User: What is the target, and where is the binding site?

Expert: It is a ferredoxin from Actinomycetes, a small iron-sulfur electron carrier. The site spans loops and helices, mixing hydrophobic side chains with acidic ones.

User: The target sequence is: MARWSLEVDRDTCVGSGMCVSIAPDHFRLDAGTAEPVDGSVDPDDAVLEAAESCPMEAILVRDAAGERLAPEL

The starting antibody Fv is: VH: QVQLQQSGAELVKPGASVKLSCTPSGFTSNRYSIQWVKQRPEQGLEWIGRILPLKRSTKYDPKFQGKATITADTSSNTAYLQLSSLTSEDTAVYYCASNDLSPGTSFGLKYWGQGTTVTVSS VL: DIEMTQSPSSLGVSVGEKVTMSCKSSQNVLKDILGRYAFAWYQQKPGQSPKLLIYWASTRASGVPDRFTGTGSGTDFTLTISSVKAEDLAVYYCQQHRGNRYTFGAGTKLELK

This is the structural model for those sequences.
């Protein structure tokens, strides 16, 4: 199965913890900001919701072709 | 003190467009969003959409896609709401609202502009 | 699509009475990692902008009197005014936040008899 890429812009992140609350298997807080548990993930709707719920839109999810999946434009 | 200053009242004709402004001041960081809220006479609050000025990223309620365009200008520190193809249904007060975004942020809208009245009449 | 249903739509009360109004969400309201709901109440007095009253479902905003109490969990939330004053004449709106979208209830209008 084609995997998604998962990035967090930690300079933008405010440490809200919404991503950890929504997708605890994919995000953790480290030193007050979020980071991915793994930057390459199997497709998972929880990852999309986490990216859509980040208040600073610090999370970027792309498909295997590099196209943005979340947050939507 | 954070304040959101909105532009003045607008009287416009059906079919025209209008562009409303919201200028925040007093935020201690660039970590905030500007929400736009519509209230028709004697009606409730409707969320239109928001902009995150740091990224110029927008999000809209589906009801307002095609009607509303939200932009921001960092040089003037101002957010804008443009409403197109105006009809009588667009007659309303339009608010901008915001909160600081920080660790432990609630998502309550702590700061509200004074509102801008748009009246669409022939 | 999230729907927020407030009841009653209007409510007549006398000064000093206890008032309870309800807000139901069509979906569970999101919680942060500390279990705090992304849910708020607003007060809008005639001719004024809305004012944040309660956030995190139960935390009073600065300057909000002790007579205002927010409670609830999951999909069901309640605003209580323990002893209504004349200045509490307003419309009260509930609101949730999910996916960087805000959804407001239709409001409960509080009227003095």
């Amino acid at each position: 199965m084609a995997r998604w890429s998962l990035e967090v812009d930690r300079d933008t992140c405010v440490g809200s913890g919404m991503c950890v609350s929504i997708a605890p298997d994919h995000f953790r807080l480290d030193a007050g900001t979020a980071e991915p548990v793994d930057g390459s993930v199997d497709p998972d709707d929880a990852v999309l919701e986490a990216a859509e719920s980040c208040p600073m839109e610090a999370i970027l999810v792309r498909d295997a072709a590099g196209e943005r999946l979340a947050p939507e434009l | 003190q954070v304040q959101l200053q909105q532009s003045g009242a607008e009287l416009v004709k059906p079919g025209a467009s209008v562009k409303l402004s919201c200028t925040p001041s007093g935020f201690t960081s660039n970590r905030y969003s500007i929400q736009w809220v519509k209230q028709r006479p004697e009606q409730g609050l409707e969320w239109i959409g928001r902009i995150l000025p740091l990224k110029r990223s927008t999000k809209y309620d589906p009801k307002f896609q095609g009607k509303a365009t939200i932009t921001a200008d960092t040089s003037s520190n101002t957010a804008y709401l443009q409403l197109s193809s105006l009809t009588s249904e667009d007659t309303a007060v339009y608010y901008c609202a915001s909160n600081d975004l920080s660790p432990g942020t609630s998502f309550g809208l702590k700061y509200w502009g004074q509102g801008t009245t748009v009246t669409v009449s022939s | 699509d999230i729907e927020m249903t407030q009841s009653p739509s209007s409510l007549g009360v006398s000064v000093g009475e206890k008032v309870t109004m309800s807000c139901k969400s069509s979906q569970n309201v999101l919680k942060d990692i500390l279990g705090r709901y992304a849910f708020a109440w607003y007060q809008q007095k005639p001719g004024q902008s809305p004012k944040l009253l309660i956030y995190w479902a139960s935390t009073r905003a600065s300057g909000v009197p002790d007579r205002f109490t927010g409670t609830g969990s999951g999909t069901d939330f309640t605003l209580t005014i323990s002893s209504v004053k004349a200045e509490d004449l307003a419309v009260y709106y509930c609101q949730q936040h999910r996916g960087n979208r805000y959804t407001f209830g239709a409001g409960t209008k509080l009227e003095l008899k």

How do they meet?

Expert: All structures and binding outcomes here are predictions from modeled complexes, not measurements. H: and L: mark the antibody's heavy and light chains, unprefixed residues are the target's, and numbering is sequential along each chain.

The heavy-chain loops cover Val14, Pro55 and Met56 and form salt bridges with Glu52 and Glu57. The light chain meets Met18, Val20, Ser21 and the region from Glu49 to Cys54. Each candidate is compared with the parent, meaning the best design so far.

User: What happens with H:R31F, H:L52T and H:F107Y?

Expert: Predicted binding is reduced, so the parent stays. H:Phe31 keeps the arginine's contacts with Val14 and Met56 but loses its hydrogen bond to the Asp11 backbone. The smaller H:Thr52 gives up leucine's packing against Met56, while H:Tyr107 meets Met18 and Pro55 as phenylalanine does. The losses may outweigh new polar contacts elsewhere.

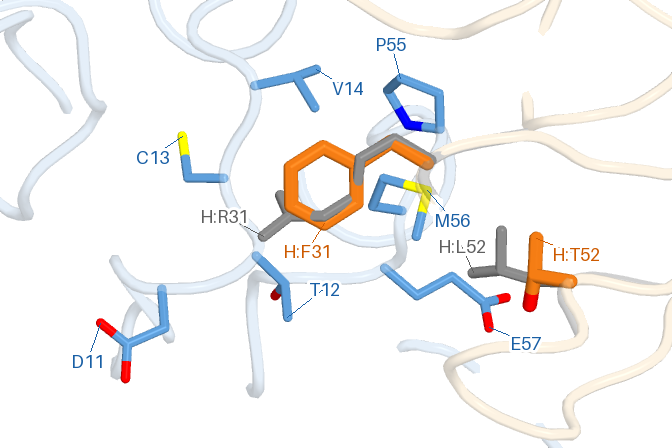
H:R31F and H:L52T near Asp11, Val14 and Met56, with old side chains gray, new ones orange and target residues blue. Each close-up shows one of several predicted models, with close polar atoms joined by dashes; only those that persist from model to model count as bonds in the text.

User: How about H:S57H with L:G99R?

Expert: This candidate outperforms in silico and becomes the parent. In CDR-H2, H:His57 preserves serine's hydrogen bond to Glu57 and adds packing against Glu57 and Leu73. In CDR-L3, where glycine hardly reaches the target, L:Arg99 lies along Glu49 and Glu52, forming a salt bridge with Glu49. H:Lys59 also gains a bridge to Glu57. Positive charge plausibly suits this acidic patch, though either substitution could be responsible.

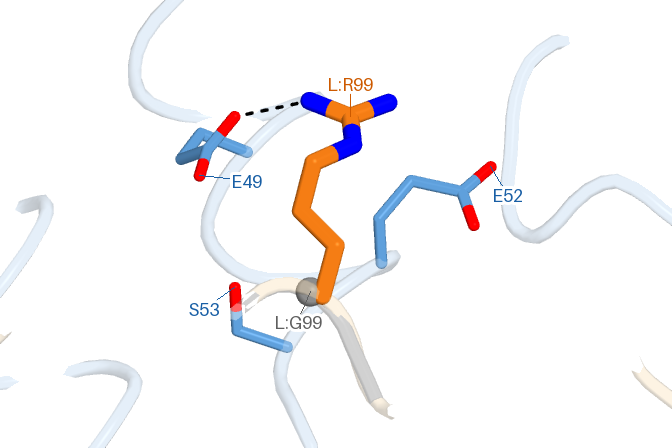
L:G99R beside Glu49, Glu52 and Ser53.

User: And H:L54K with L:I33S?

Expert: The pair is a predicted loss and is dropped. H:Leu54 rests against Met56, whereas lysine only grazes Thr12. In CDR-L1, L:Ile33 covers Gly17, Val20 and Ser21, but serine retains just Val20. Both substitutions remove hydrophobic surface, a possible cause, and the H:Lys59 bridge to Glu57 also goes.

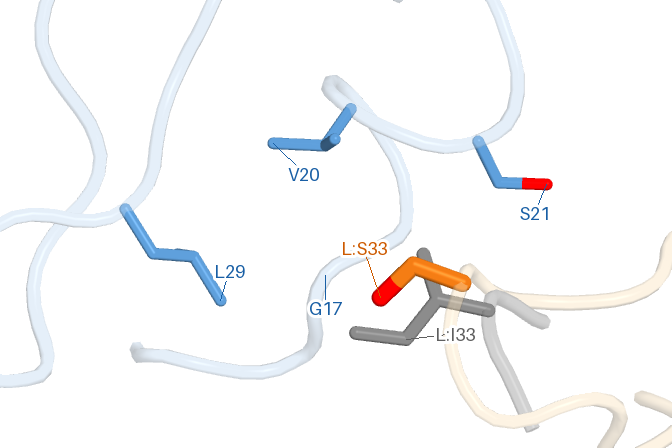
L:I33S with Gly17, Val20 and Ser21.

User: What does L:R99H do alone?

Expert: It underperforms in silico, so arginine stays. Histidine still lies against Glu49 and Glu52, but a hydrogen bond replaces the Glu49 salt bridge, and the L:Lys31 backbone loses its bond to Ser21. Since histidine is mostly neutral, this suggests that charge matters here.

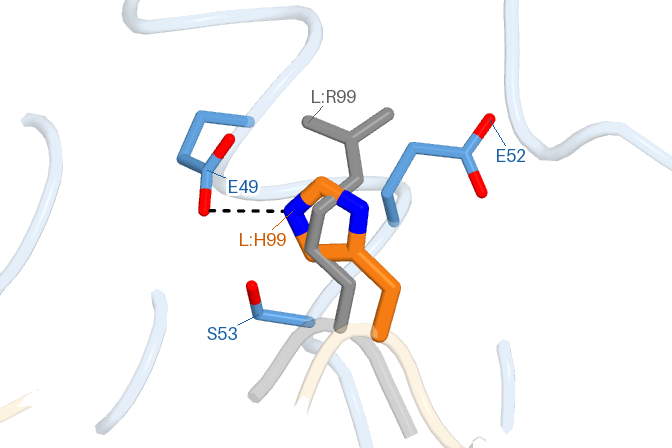
L:R99H next to Glu49, Glu52 and Ser53.

User: What about H:H57S plus L:R98V?

Expert: By the model, this candidate is less likely to bind, and the parent stands. H:Ser57 keeps the Glu57 hydrogen bond without histidine's packing, while L:Val98 cannot reproduce arginine's salt bridge with Glu49. The H:Lys59 bridge to Glu57 and the H:Pro103 contact with Val14 also disappear, so the cost may be shared.

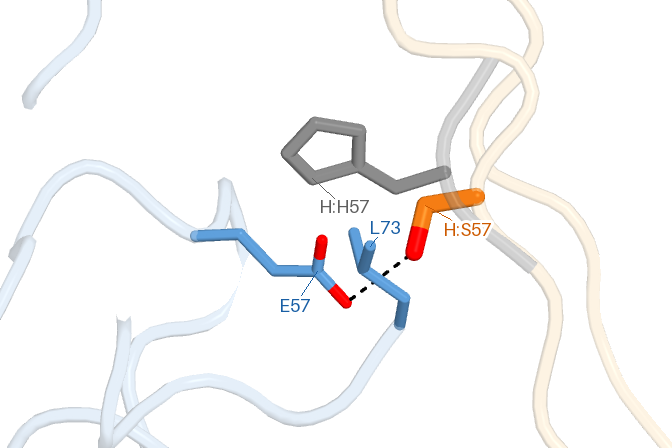
H:H57S alongside Glu57 and Leu73.

User: How do H:R31I and H:L54R fare?

Expert: They bring a large predicted loss, and neither is kept. H:Ile31 still touches Val14 and Met56, but its side chain cannot hydrogen-bond to the Asp11 backbone. H:Arg54 leaves Met56 and merely brushes Asp11 and Thr12, while H:His57 loses its packing against Glu57. Added positive charge seems to offer little without a close partner.

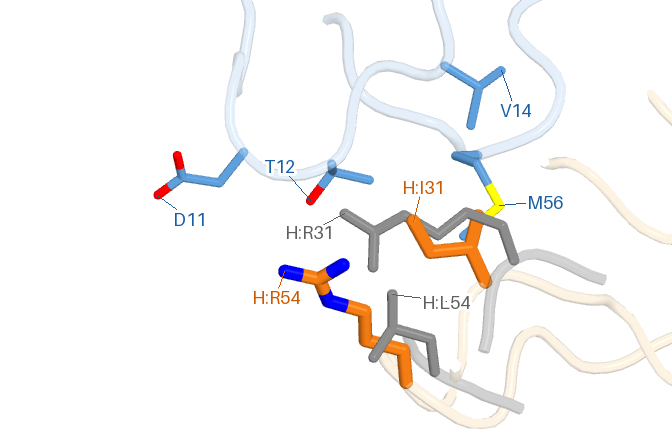
H:R31I and H:L54R among Asp11, Thr12, Val14 and Met56.

User: And H:K59V together with L:R98G?

Expert: Predicted binding is reduced, leaving the parent in place. H:Val59 forfeits lysine's salt bridges with Glu52 and Glu57 and its bond to the Glu72 backbone. L:Gly98 loses the Glu49 bridge. Other contacts shift too, but removing the glutamates' charged partners is a likely explanation.

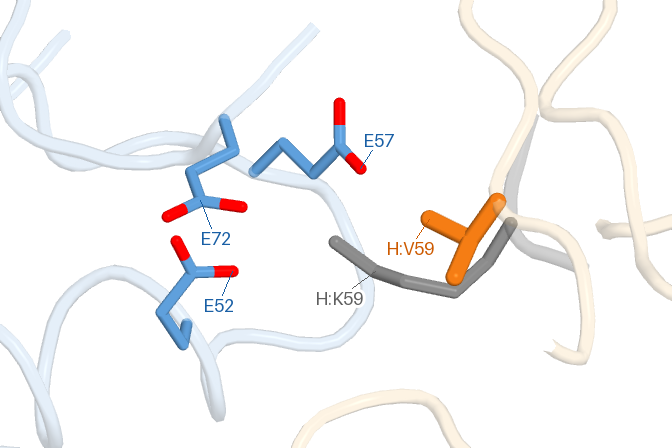
H:K59V with Glu52, Glu57 and Glu72.

User: What comes of H:L54I?

Expert: Predicted binding is essentially unchanged, and leucine stays. Isoleucine only skims Met56 and Thr12. Elsewhere, H:Lys55 gains a salt bridge with Asp9 and L:Lys31 loses its Ser21 bond. Leucine's closer fit against Met56 appears dispensable, or its loss is offset.

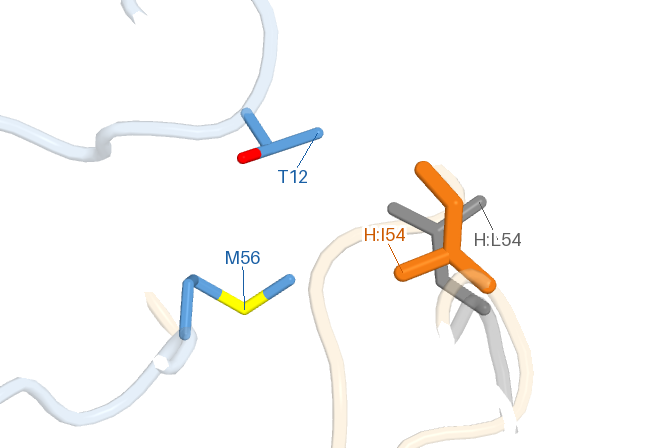
H:L54I near Thr12 and Met56.

User: What about L:N100L?

Expert: It underperforms in silico and is set aside. L:Asn100, in CDR-L3, hydrogen-bonds to the backbone of Glu52 and Cys54. Leucine instead leans on Ser53, Cys54, Pro55 and Glu57. That broader packing apparently cannot replace the amide's directional bonds.

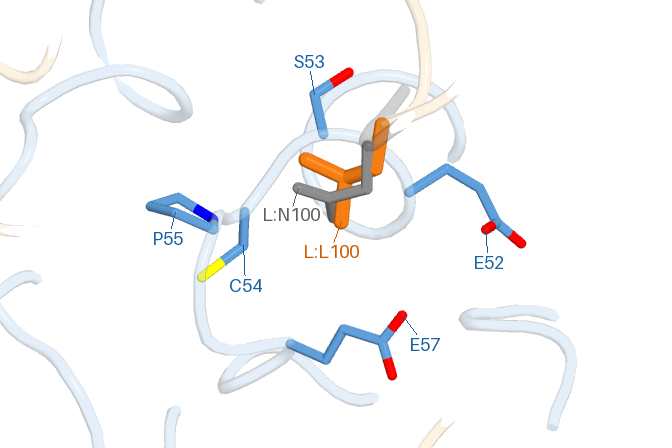
L:N100L beside Glu52, Ser53, Cys54 and Pro55.

User: How does the combination of H:R31K, H:S102E and L:L30I do?

Expert: Predicted binding is improved, and all three substitutions pass into the parent. In CDR-H1, H:Lys31 keeps arginine's contacts, adding a bond to the Cys13 backbone and packing against Thr12. H:Glu102, like serine, scarcely reaches Val14, and L:Ile30 meets Met18 and Ile22 as leucine does. The contacts point toward lysine, whose amine suits backbone carbonyls, but its contribution is not isolated.

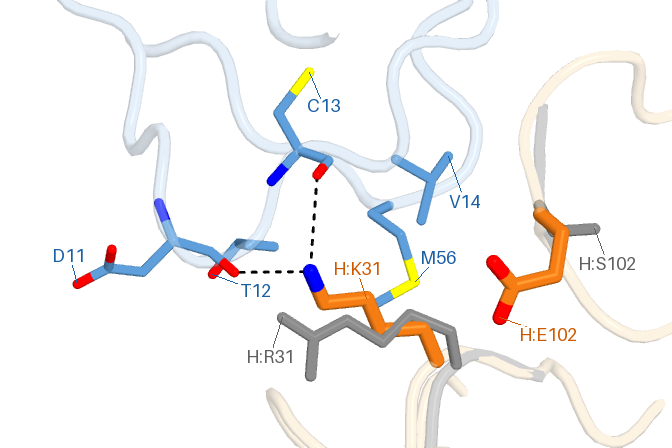
H:R31K and H:S102E around Asp11, Thr12, Cys13 and Val14.

User: And H:F107L with L:R99G?

Expert: The result is a predicted loss, so neither carries forward. In CDR-H3, H:Leu107 holds Pro55 but lacks the aromatic ring's reach to Met18. L:Gly99 surrenders the Glu49 salt bridge and the packing along Glu49 and Glu52, and H:Lys59 loses its Glu72 bond. Shrinking either side chain could account for the outcome.

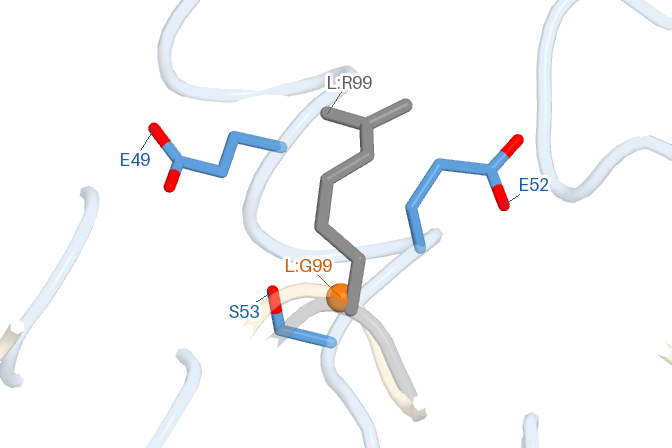
L:R99G near Glu49, Glu52 and Ser53.

User: What of H:L54I, H:F107L and L:I30L?

Expert: This candidate underperforms the parent in silico and is dropped. H:Ile54 loosens against Met56, H:Leu107 again loses Met18, and L:Leu30 keeps isoleucine's partners. Because H:L54I alone is about neutral in the earlier parent, suspicion falls on the other two, with H:F107L showing the clearer structural cost.

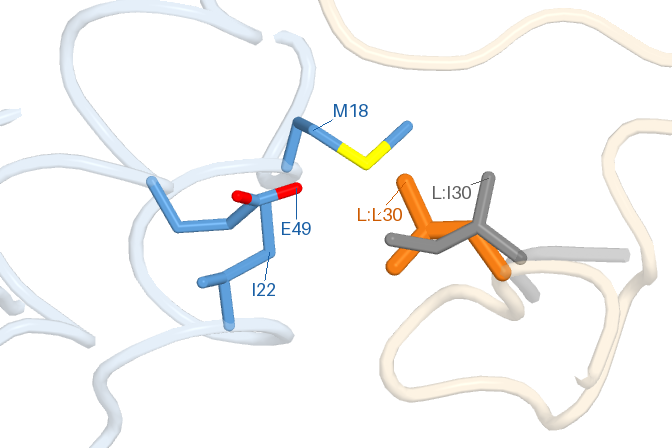
L:I30L with Met18, Ile22 and Glu49.

User: What happens with H:P103L, H:F107Y and L:N100F?

Expert: The model makes this candidate far less likely to bind, and the parent stays. H:Leu103 loses proline's contact with Val14, and L:Phe100 trades asparagine's bonds to the target backbone for packing. H:Tyr107 retains Met18 and Pro55, while H:Thr105 gains Ser16. The lost hydrogen bonds probably hurt, and removing proline may also loosen CDR-H3.

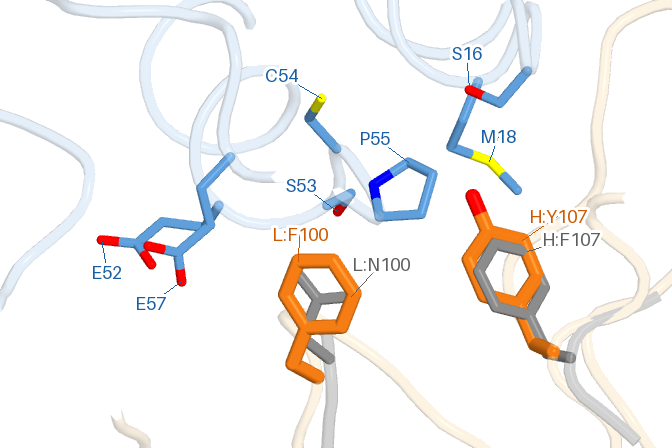
L:N100F and H:F107Y among Met18, Glu52, Cys54 and Pro55.

User: How about L:I33L?

Expert: It is a predicted gain and joins the parent. Leucine keeps isoleucine's contacts with Val20 and Ser21 and also lies against Gly17, while H:Lys55 loses touch with Thr12. Branching farther from the backbone may fit this surface better. However, isoleucine also reaches Gly17 in an earlier parent, so the contacts explain the gain only partly.

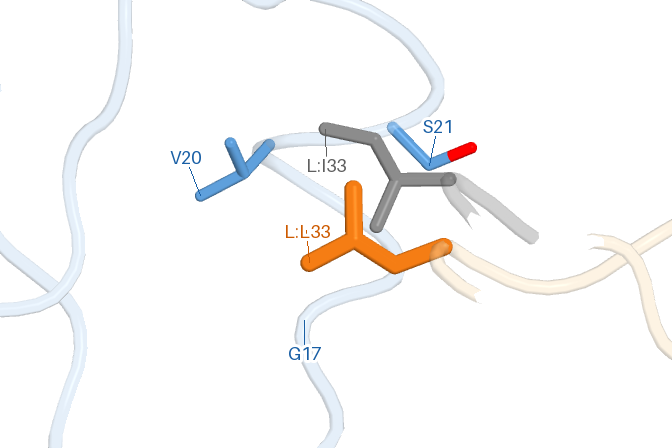
L:I33L beside Gly17, Val20 and Ser21.

User: And L:I30L with L:R99G?

Expert: Predicted binding is reduced, so neither is adopted. L:Leu30 still touches Met18, but L:Gly99 again loses arginine's packing and Glu49 salt bridge. That seems the likelier cause, despite a regained bond between the L:Lys31 backbone and Ser21.

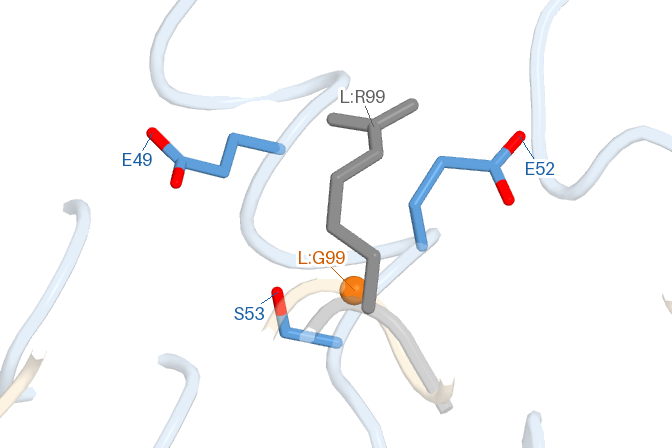
L:R99G alongside Glu49, Glu52 and Ser53.

User: Which design is best overall?

Expert: The one carrying H:R31K, H:S57H, H:S102E, L:L30I, L:I33L and L:G99R. It far outperforms the start in silico, and its interface is predicted with confidence.

Its sequence is: VH: QVQLQQSGAELVKPGASVKLSCTPSGFTSNKYSIQWVKQRPEQGLEWIGRILPLKRHTKYDPKFQGKATITADTSSNTAYLQLSSLTSEDTAVYYCASNDLEPGTSFGLKYWGQGTTVTVSS VL: DIEMTQSPSSLGVSVGEKVTMSCKSSQNVIKDLLGRYAFAWYQQKPGQSPKLLIYWASTRASGVPDRFTGTGSGTDFTLTISSVKAEDLAVYYCQQHRRNRYTFGAGTKLELK

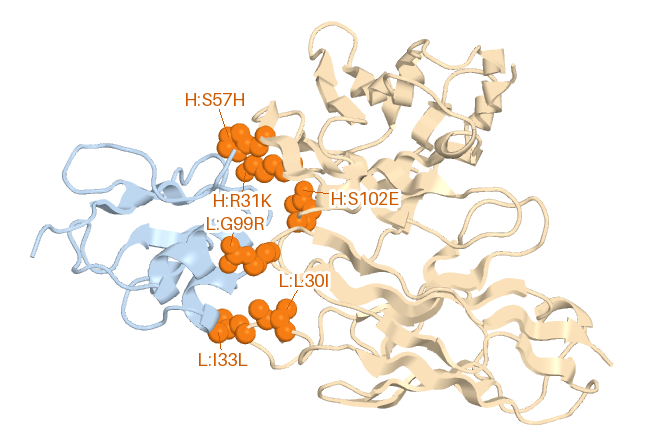
The final complex, with the target pale blue, the binder pale orange and side chains that differ from the start as orange spheres.

User: What does this target want from a binder?

Expert: The predictions favor positive side chains facing Glu49, Glu52 and Glu57, supplied by L:Arg99, H:Lys59 and the unvaried H:Arg50, with H:His57 adding a hydrogen bond and packing. They also favor hydrogen-bond donors aimed at the target's backbone, namely L:Asn100 and probably H:Lys31.

Hydrophobic shape appears to matter too, with L:Leu33 against Val20, H:Phe107 and H:Leu52 over Pro55 and Met56, and H:Pro103 at Val14. The evidence is cleanest for L:Arg99, L:Asn100 and L:Leu33, where single substitutions isolate the effect.

The predictions argue against removing the glutamates' charged partners, shrinking the hydrophobic side chains, putting a positive charge in place of H:Leu54, or trading bonds to the target's backbone for nonpolar bulk.